Client: My target is a bacterial ASCH domain-containing protein: MKRIQFVSDPLVEQIIEGKKTASVAKVGEVEHDEDEYNSALVVGEYYAVYDSQFIHKCTIRIAAMELCRWNAIPERLWRGETNASAEEFKQDHLDYFHNPPEDFEFIAYYFELTEIVNSACVGYSNLT

The starting design is a 70-residue minibinder: MIRRYEIMRLLYLLWQYNKETEIGSITLYAPEDSDPSVELIASVTDRGGEVRRLDVNGRTPEEILAFIRQ

This is the structural model for those sequences.
Amino acid sequence: MKRIQFVSDPLVEQIIEGKKTASVAKVGEVEHDEDEYNSALVVGEYYAVYDSQFIHKCTIRIAAMELCRWNAIPERLWRGETNASAEEFKQDHLDYFHNPPEDFEFIAYYFELTEIVNSACVGYSNLT
Amino acid sequence: MIRRYEIMRLLYLLWQYNKETEIGSITLYAPEDSDPSVELIASVTDRGGEVRRLDVNGRTPEEILAFIRQ
């Protein structure tokens, strides 16, 4: 199974809660595996989602990809990123895209949750 | 032969063409099934809001380009 790792655990929780349904990629990163936990992004395929501790938390299916410009953020994208506006989306992604120009091009990918891994005892039940 | 992950590269090249044409947006999606080898749709919306769709499976790059250039 292909893999995606999110370094921010709140993002994984948002996916599990059904709130996060979209994410972004740089154009050059879509077509090639980056490492063991970040597979190439392909429409229609399933991905094991890993958290910051490399624990498999859920599975998603990538349903669509959209070519985007920084000056025209789709509503589907900023809603799927749990933002309230395109401006909030842009503010949240400034560091990731290194303060991009207004005509900067990137890829949105859209996904649906297909499985939640029943390993909850790993994170919470072991804390004392 | 065009592989599935190369389709996104093709659409990106057509997107760069959009800087010189009336193409407003391009989306690639798989309608119902997790297997894009069955059906994989390129959806193109022009600046006027007209939407065109093509199943890109089994199509050559030239056919996809001709569809976009309509």

How does it sit?

Consultant: Its first strand pairs with a target strand, the backbones of binder I26, L28 and A30 hydrogen-bonding to target L67, M65 and A63. Its first helix lies alongside, with M8, Y12 and W15 around target L67. All structures and effects here are computed, with no experimental confirmation.

Client: The first step is I26L+S34Q. Binder I26 rests against target L67, while S34, in a loop, grazes target R61.

Consultant: The pair is predicted to impair binding severely, and the model cannot place the binder reliably. Isoleucine favors strands more than leucine does, which may matter here.

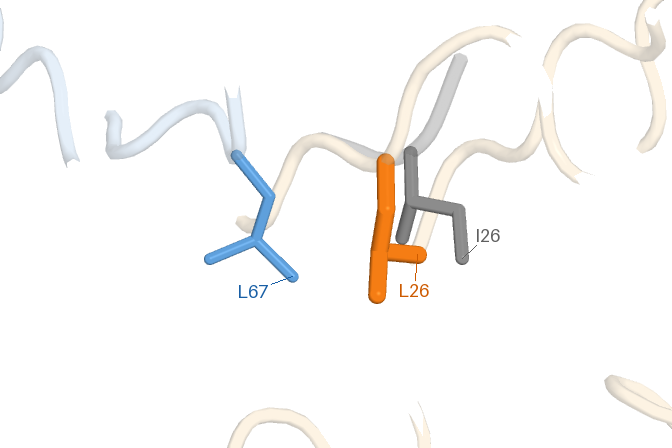
I26L beside target L67, with the old side chain gray, the new one orange and target residues blue. In every panel, a dashed line is a polar contact in that particular model; only those that persist from model to model count as bonds in the text.

Client: What about I26L+S34L, at the same two sites?

Consultant: This is expected to reduce affinity sharply, again without a dependable pose. The shared I26L is a suspect, though both steps also enlarge the small serine.

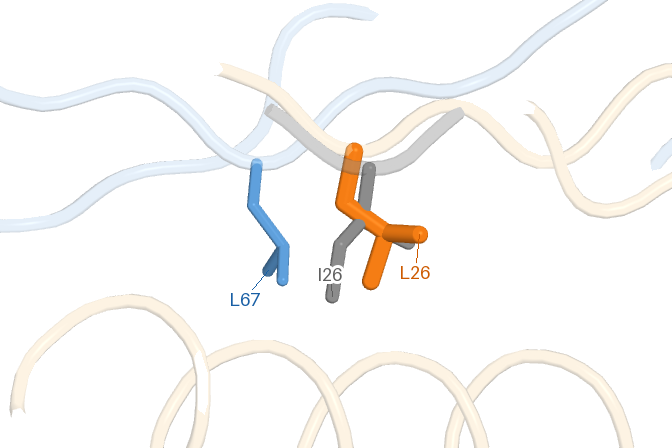
I26L next to target L67.

Client: Take T27R+Y29M, on the strand. T27 brushes target A64, M65 and E66, and Y29 leans on target A64.

Consultant: That variant is predicted to bind far more weakly, and its placement is uncertain. Trading a strand-friendly threonine and tyrosine for flexible side chains may loosen the pairing.

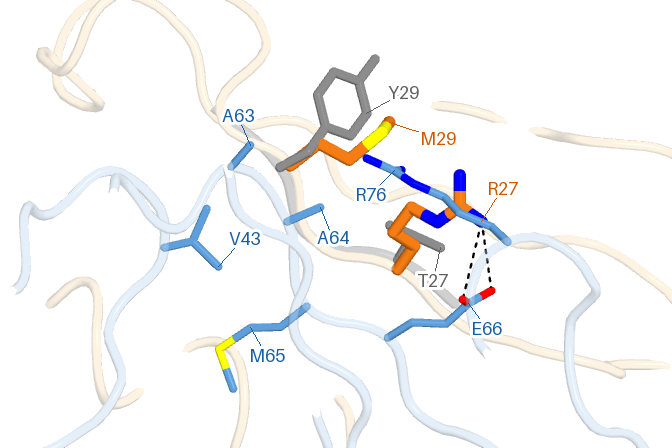
T27R+Y29M with target A64, M65 and E66.

Client: And W15Q+L28M? W15 touches target L67, R69 and E105. L28 contacts target V43 besides bonding to M65.

Consultant: Together they are predicted to weaken binding greatly. No trustworthy pose emerges, so the contacts cannot show which replacement is responsible.

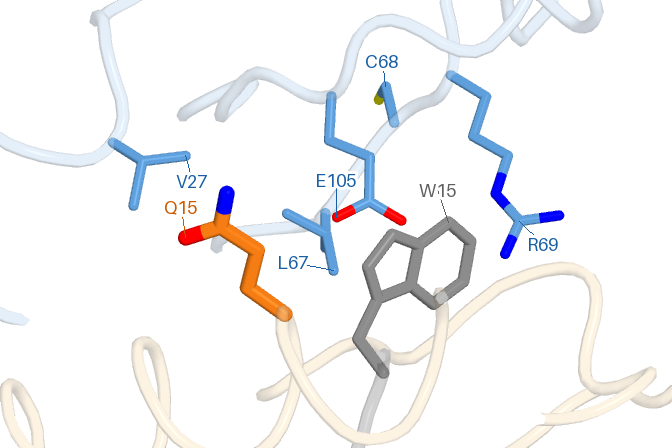
W15Q among target V27, L67, R69 and E105.

Client: Next is M8K+W15E, both on the helix. M8 lies against target M65 and L67, and W15 against target L67, R69 and E105.

Consultant: They are expected to reduce affinity greatly, leaving no credible pose. Plausibly, two charges suit this hydrophobic patch poorly, and the glutamate could repel target E105.

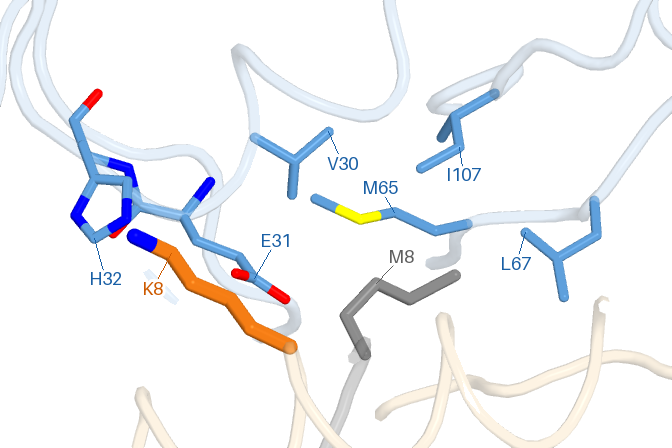
M8K, laid onto the parent's pose, near target M65 and L67.

Client: How about Y12R+L28V? Y12 touches target V27 and L67 and hydrogen-bonds to target E105, while L28 meets target V43 and M65.

Consultant: This one is predicted to bind more weakly. R12 finds no lasting partner, V28 keeps its backbone bond but loses target V43, and binder M8 leaves target L67. Reduced hydrophobic contact is the likely cost.

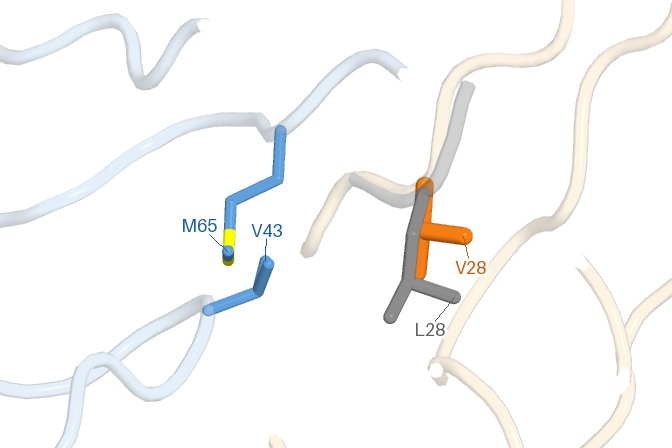
L28V with target V43 and M65.

Client: Then L11W+N18F, on the helix. L11 only skims target L67, and N18 has no consistent contact.

Consultant: These are predicted to strengthen binding greatly, and this becomes the parent. The pose shifts. W11 covers target M65, E66, L67 and I107, while F18 lies against target L67, C68, R69 and E105, with a backbone-mediated hydrogen bond to R69. Binder I7 gains target V42, although M8 leaves target M65 and L67. The rings probably bury surface the smaller residues could not reach, but their contributions cannot be separated.

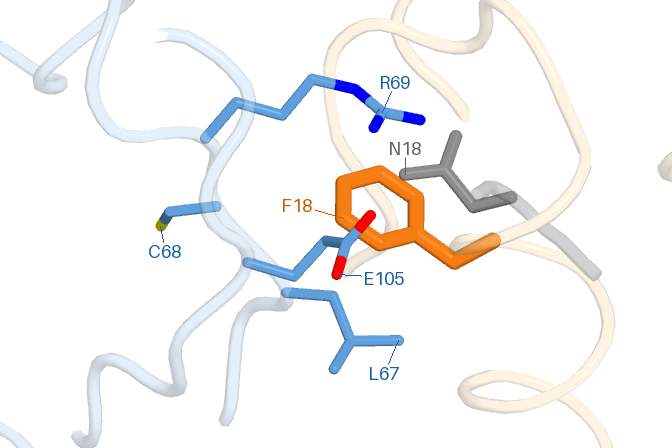
N18F, with the old binder laid onto the new pose, beside target L67, C68, R69 and E105.

Client: On that parent, consider Y5K+L28Y. Y5 has no steady partner, and L28 now shows only its backbone bond to target M65.

Consultant: The combination is predicted to impair binding heavily, with no convincing placement. A ring at 28 may crowd the paired strands, though Y5K could contribute.

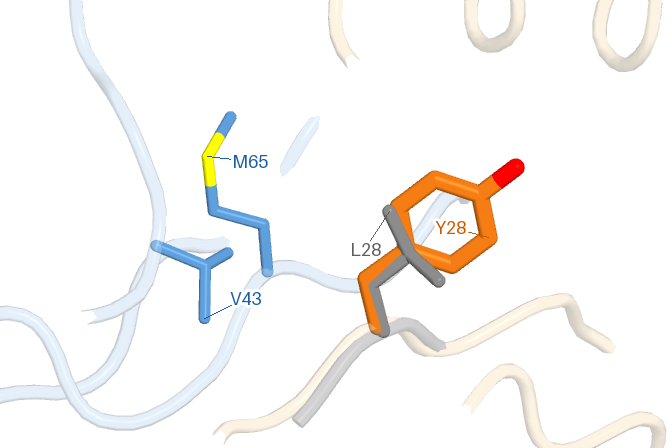
L28Y near target V43 and M65.

Client: What of S25K+L28W? S25 touches and hydrogen-bonds to target E66, and L28 bonds to target M65.

Consultant: It is predicted to bind much more weakly, and the pose is unreliable. Lysine might seem a match for target E66, but it sacrifices the serine's short hydrogen bond, and tryptophan may be too bulky.

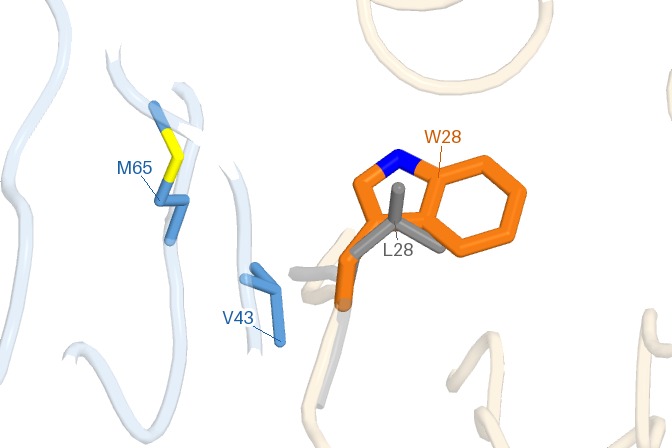
L28W near target V43 and M65.

Client: Now D33E+S34Y, in the loop. Both old residues hydrogen-bond to target R61 through backbone atoms, and D33 also forms a salt bridge with it, despite nearby target E112.

Consultant: That is expected to reduce affinity. Neither new residue holds the target, and binder P36 loses target G44. Glutamate keeps the charge, so the loop's fit seems to depend on shape too.

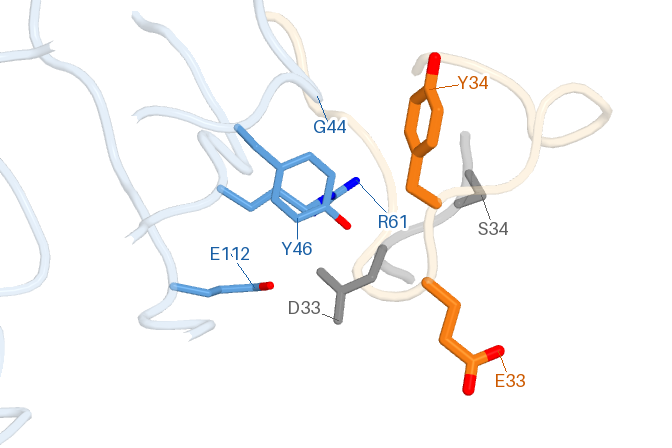
D33E+S34Y with target G44, R61 and E112.

Client: And Y12P+D33G? In this parent Y12 hydrogen-bonds to the backbone of target V30, and D33 holds target R61.

Consultant: Those replacements are predicted to weaken binding substantially. P12 touches target E31, G33 has no stable contact, and binder I7 loses target V42. Proline probably distorts the helix, while glycine removes the salt bridge.

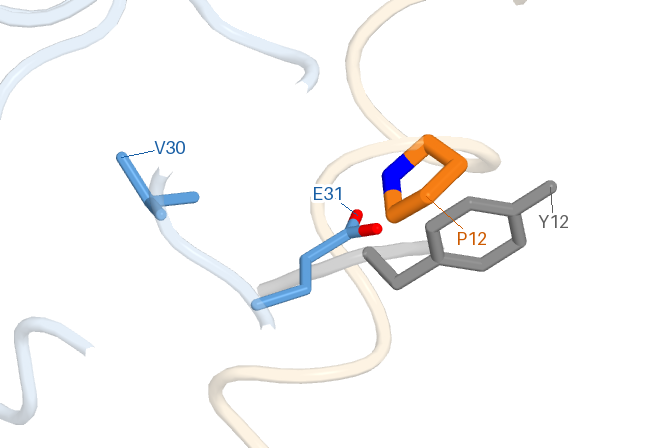
Y12P beside target V30 and E31.

Client: Try I23W+D33Y. I23, in a loop, has a backbone-mediated bond to target R69, and D33 pairs with target R61.

Consultant: The variant is predicted to bind more weakly. W23 keeps that bond without adding contacts. Y33 lets go of target R61, and binder P36 and L40 lose target G44 and V43, suggesting that the loop is displaced.

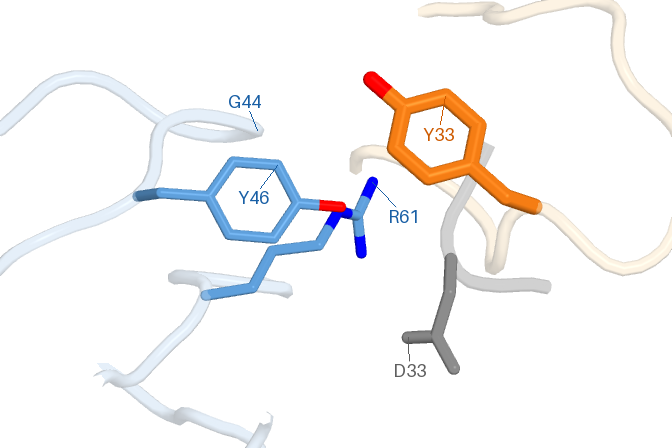
D33Y, with the old binder laid onto the new pose, near target G44, Y46 and R61.

Client: What happens with T27Y+D33E? T27 sits against target E66, and D33 has its bridge to target R61.

Consultant: This step is predicted to impair binding. Y27 reaches target A64, E66, R76 and Y110, yet E33 loses target R61. The wider contact apparently cannot compensate. Every replacement of D33 has given up that bridge, though always alongside another change.

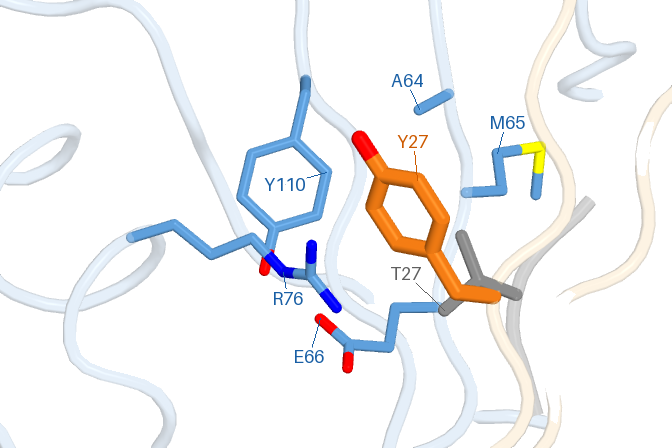
T27Y among target A64, E66, R76 and Y110.

Client: Consider W11I+T27N. W11 spans target M65, E66, L67 and I107, and T27 touches target E66.

Consultant: The change is expected to reduce affinity considerably. I11 retains only target M65, whereas N27 still meets target E66. Losing the broad ring is the likelier cause, although asparagine also suits strands poorly.

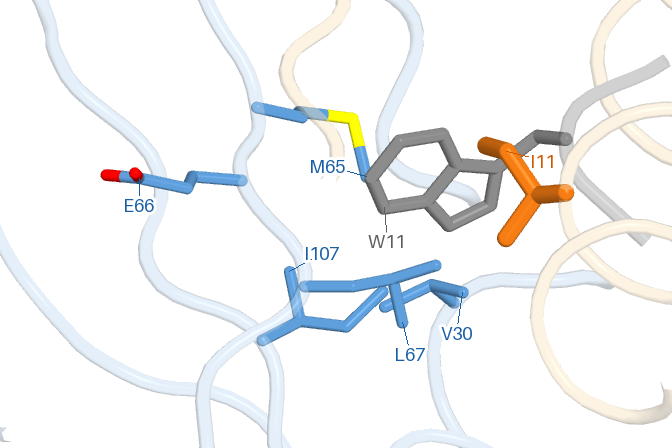
W11I with target M65, E66, L67 and I107.

Client: How about W15Q+A30I? W15 now touches target V27 and L67, and A30 just grazes target V43, R61 and A63.

Consultant: They are predicted to improve binding, and this becomes the parent. Q15 keeps both contacts and adds a hydrogen bond to the backbone of target G28. I30 rests against target R61 and pairs its backbone with target A63, while binder D35 gains a salt bridge to target R61. Isoleucine may steady the strand's end, and glutamine may suffice now that W11 and F18 cover target L67. Its earlier appearance came with L28M and without those rings, so neither replacement earns sole credit.

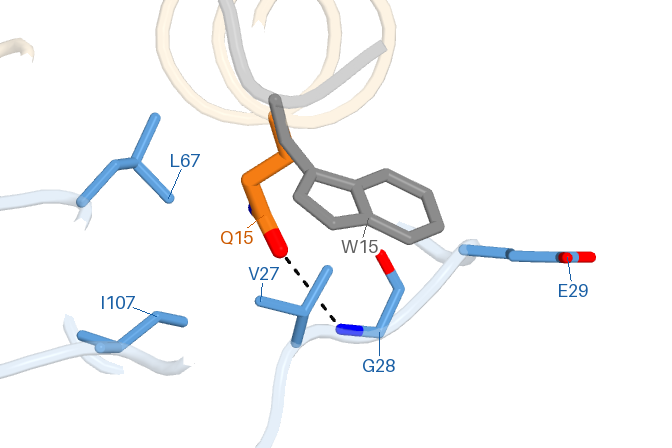
W15Q beside target V27, G28 and L67.

Client: And F18M+L28M? F18 meets target L67, C68, R69 and E105, and L28 touches target V43 and bonds to M65.

Consultant: That design is predicted to bind far more weakly. M18 loses target C68, M28 loses target V43, and binder W11 slips off target E66. Both keep their hydrogen bonds, so flexible methionines probably just fill these sites less well.

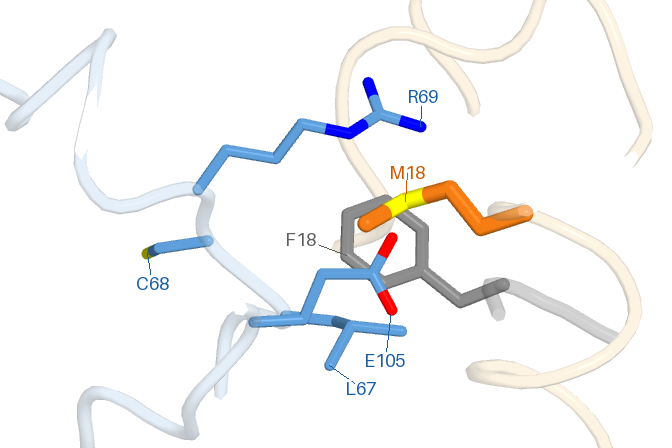
F18M with target L67, C68, R69 and E105.

Client: Which design is best overall?

Consultant: The one carrying L11W+W15Q+N18F+A30I. It is predicted to bind far more tightly than the start, with a confidently modelled interface: MIRRYEIMRLWYLLQQYFKETEIGSITLYIPEDSDPSVELIASVTDRGGEVRRLDVNGRTPEEILAFIRQ

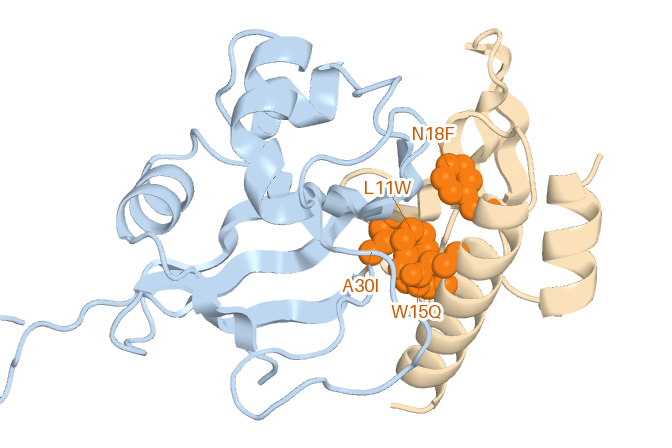
The final complex, with the target pale blue, the binder pale orange and the changed side chains as orange spheres.

Client: So what does this target want from a binder?

Consultant: The predictions favor a strand paired with target A63, M65 and L67, carrying isoleucine at binder positions 26 and 30, leucine at 28 beside target V43, and serine at 25 for target E66. On the helix, they favor aromatic rings at 11 and 18, covering the target from M65 to R69, with glutamine workable at 15 between them. In the loop they favor keeping D33 and S34, with an aspartate bridging to target R61, a role D35 fills in the final design.

They disfavor smaller side chains at 11 or 18, proline at 12, charges at 8 and 15 together, and longer or bulkier residues at 33 and 34. Every replacement of L28, whether smaller, more flexible or aromatic, accompanies weaker predicted binding. Since all replacements come in pairs, these single-position preferences remain inferences.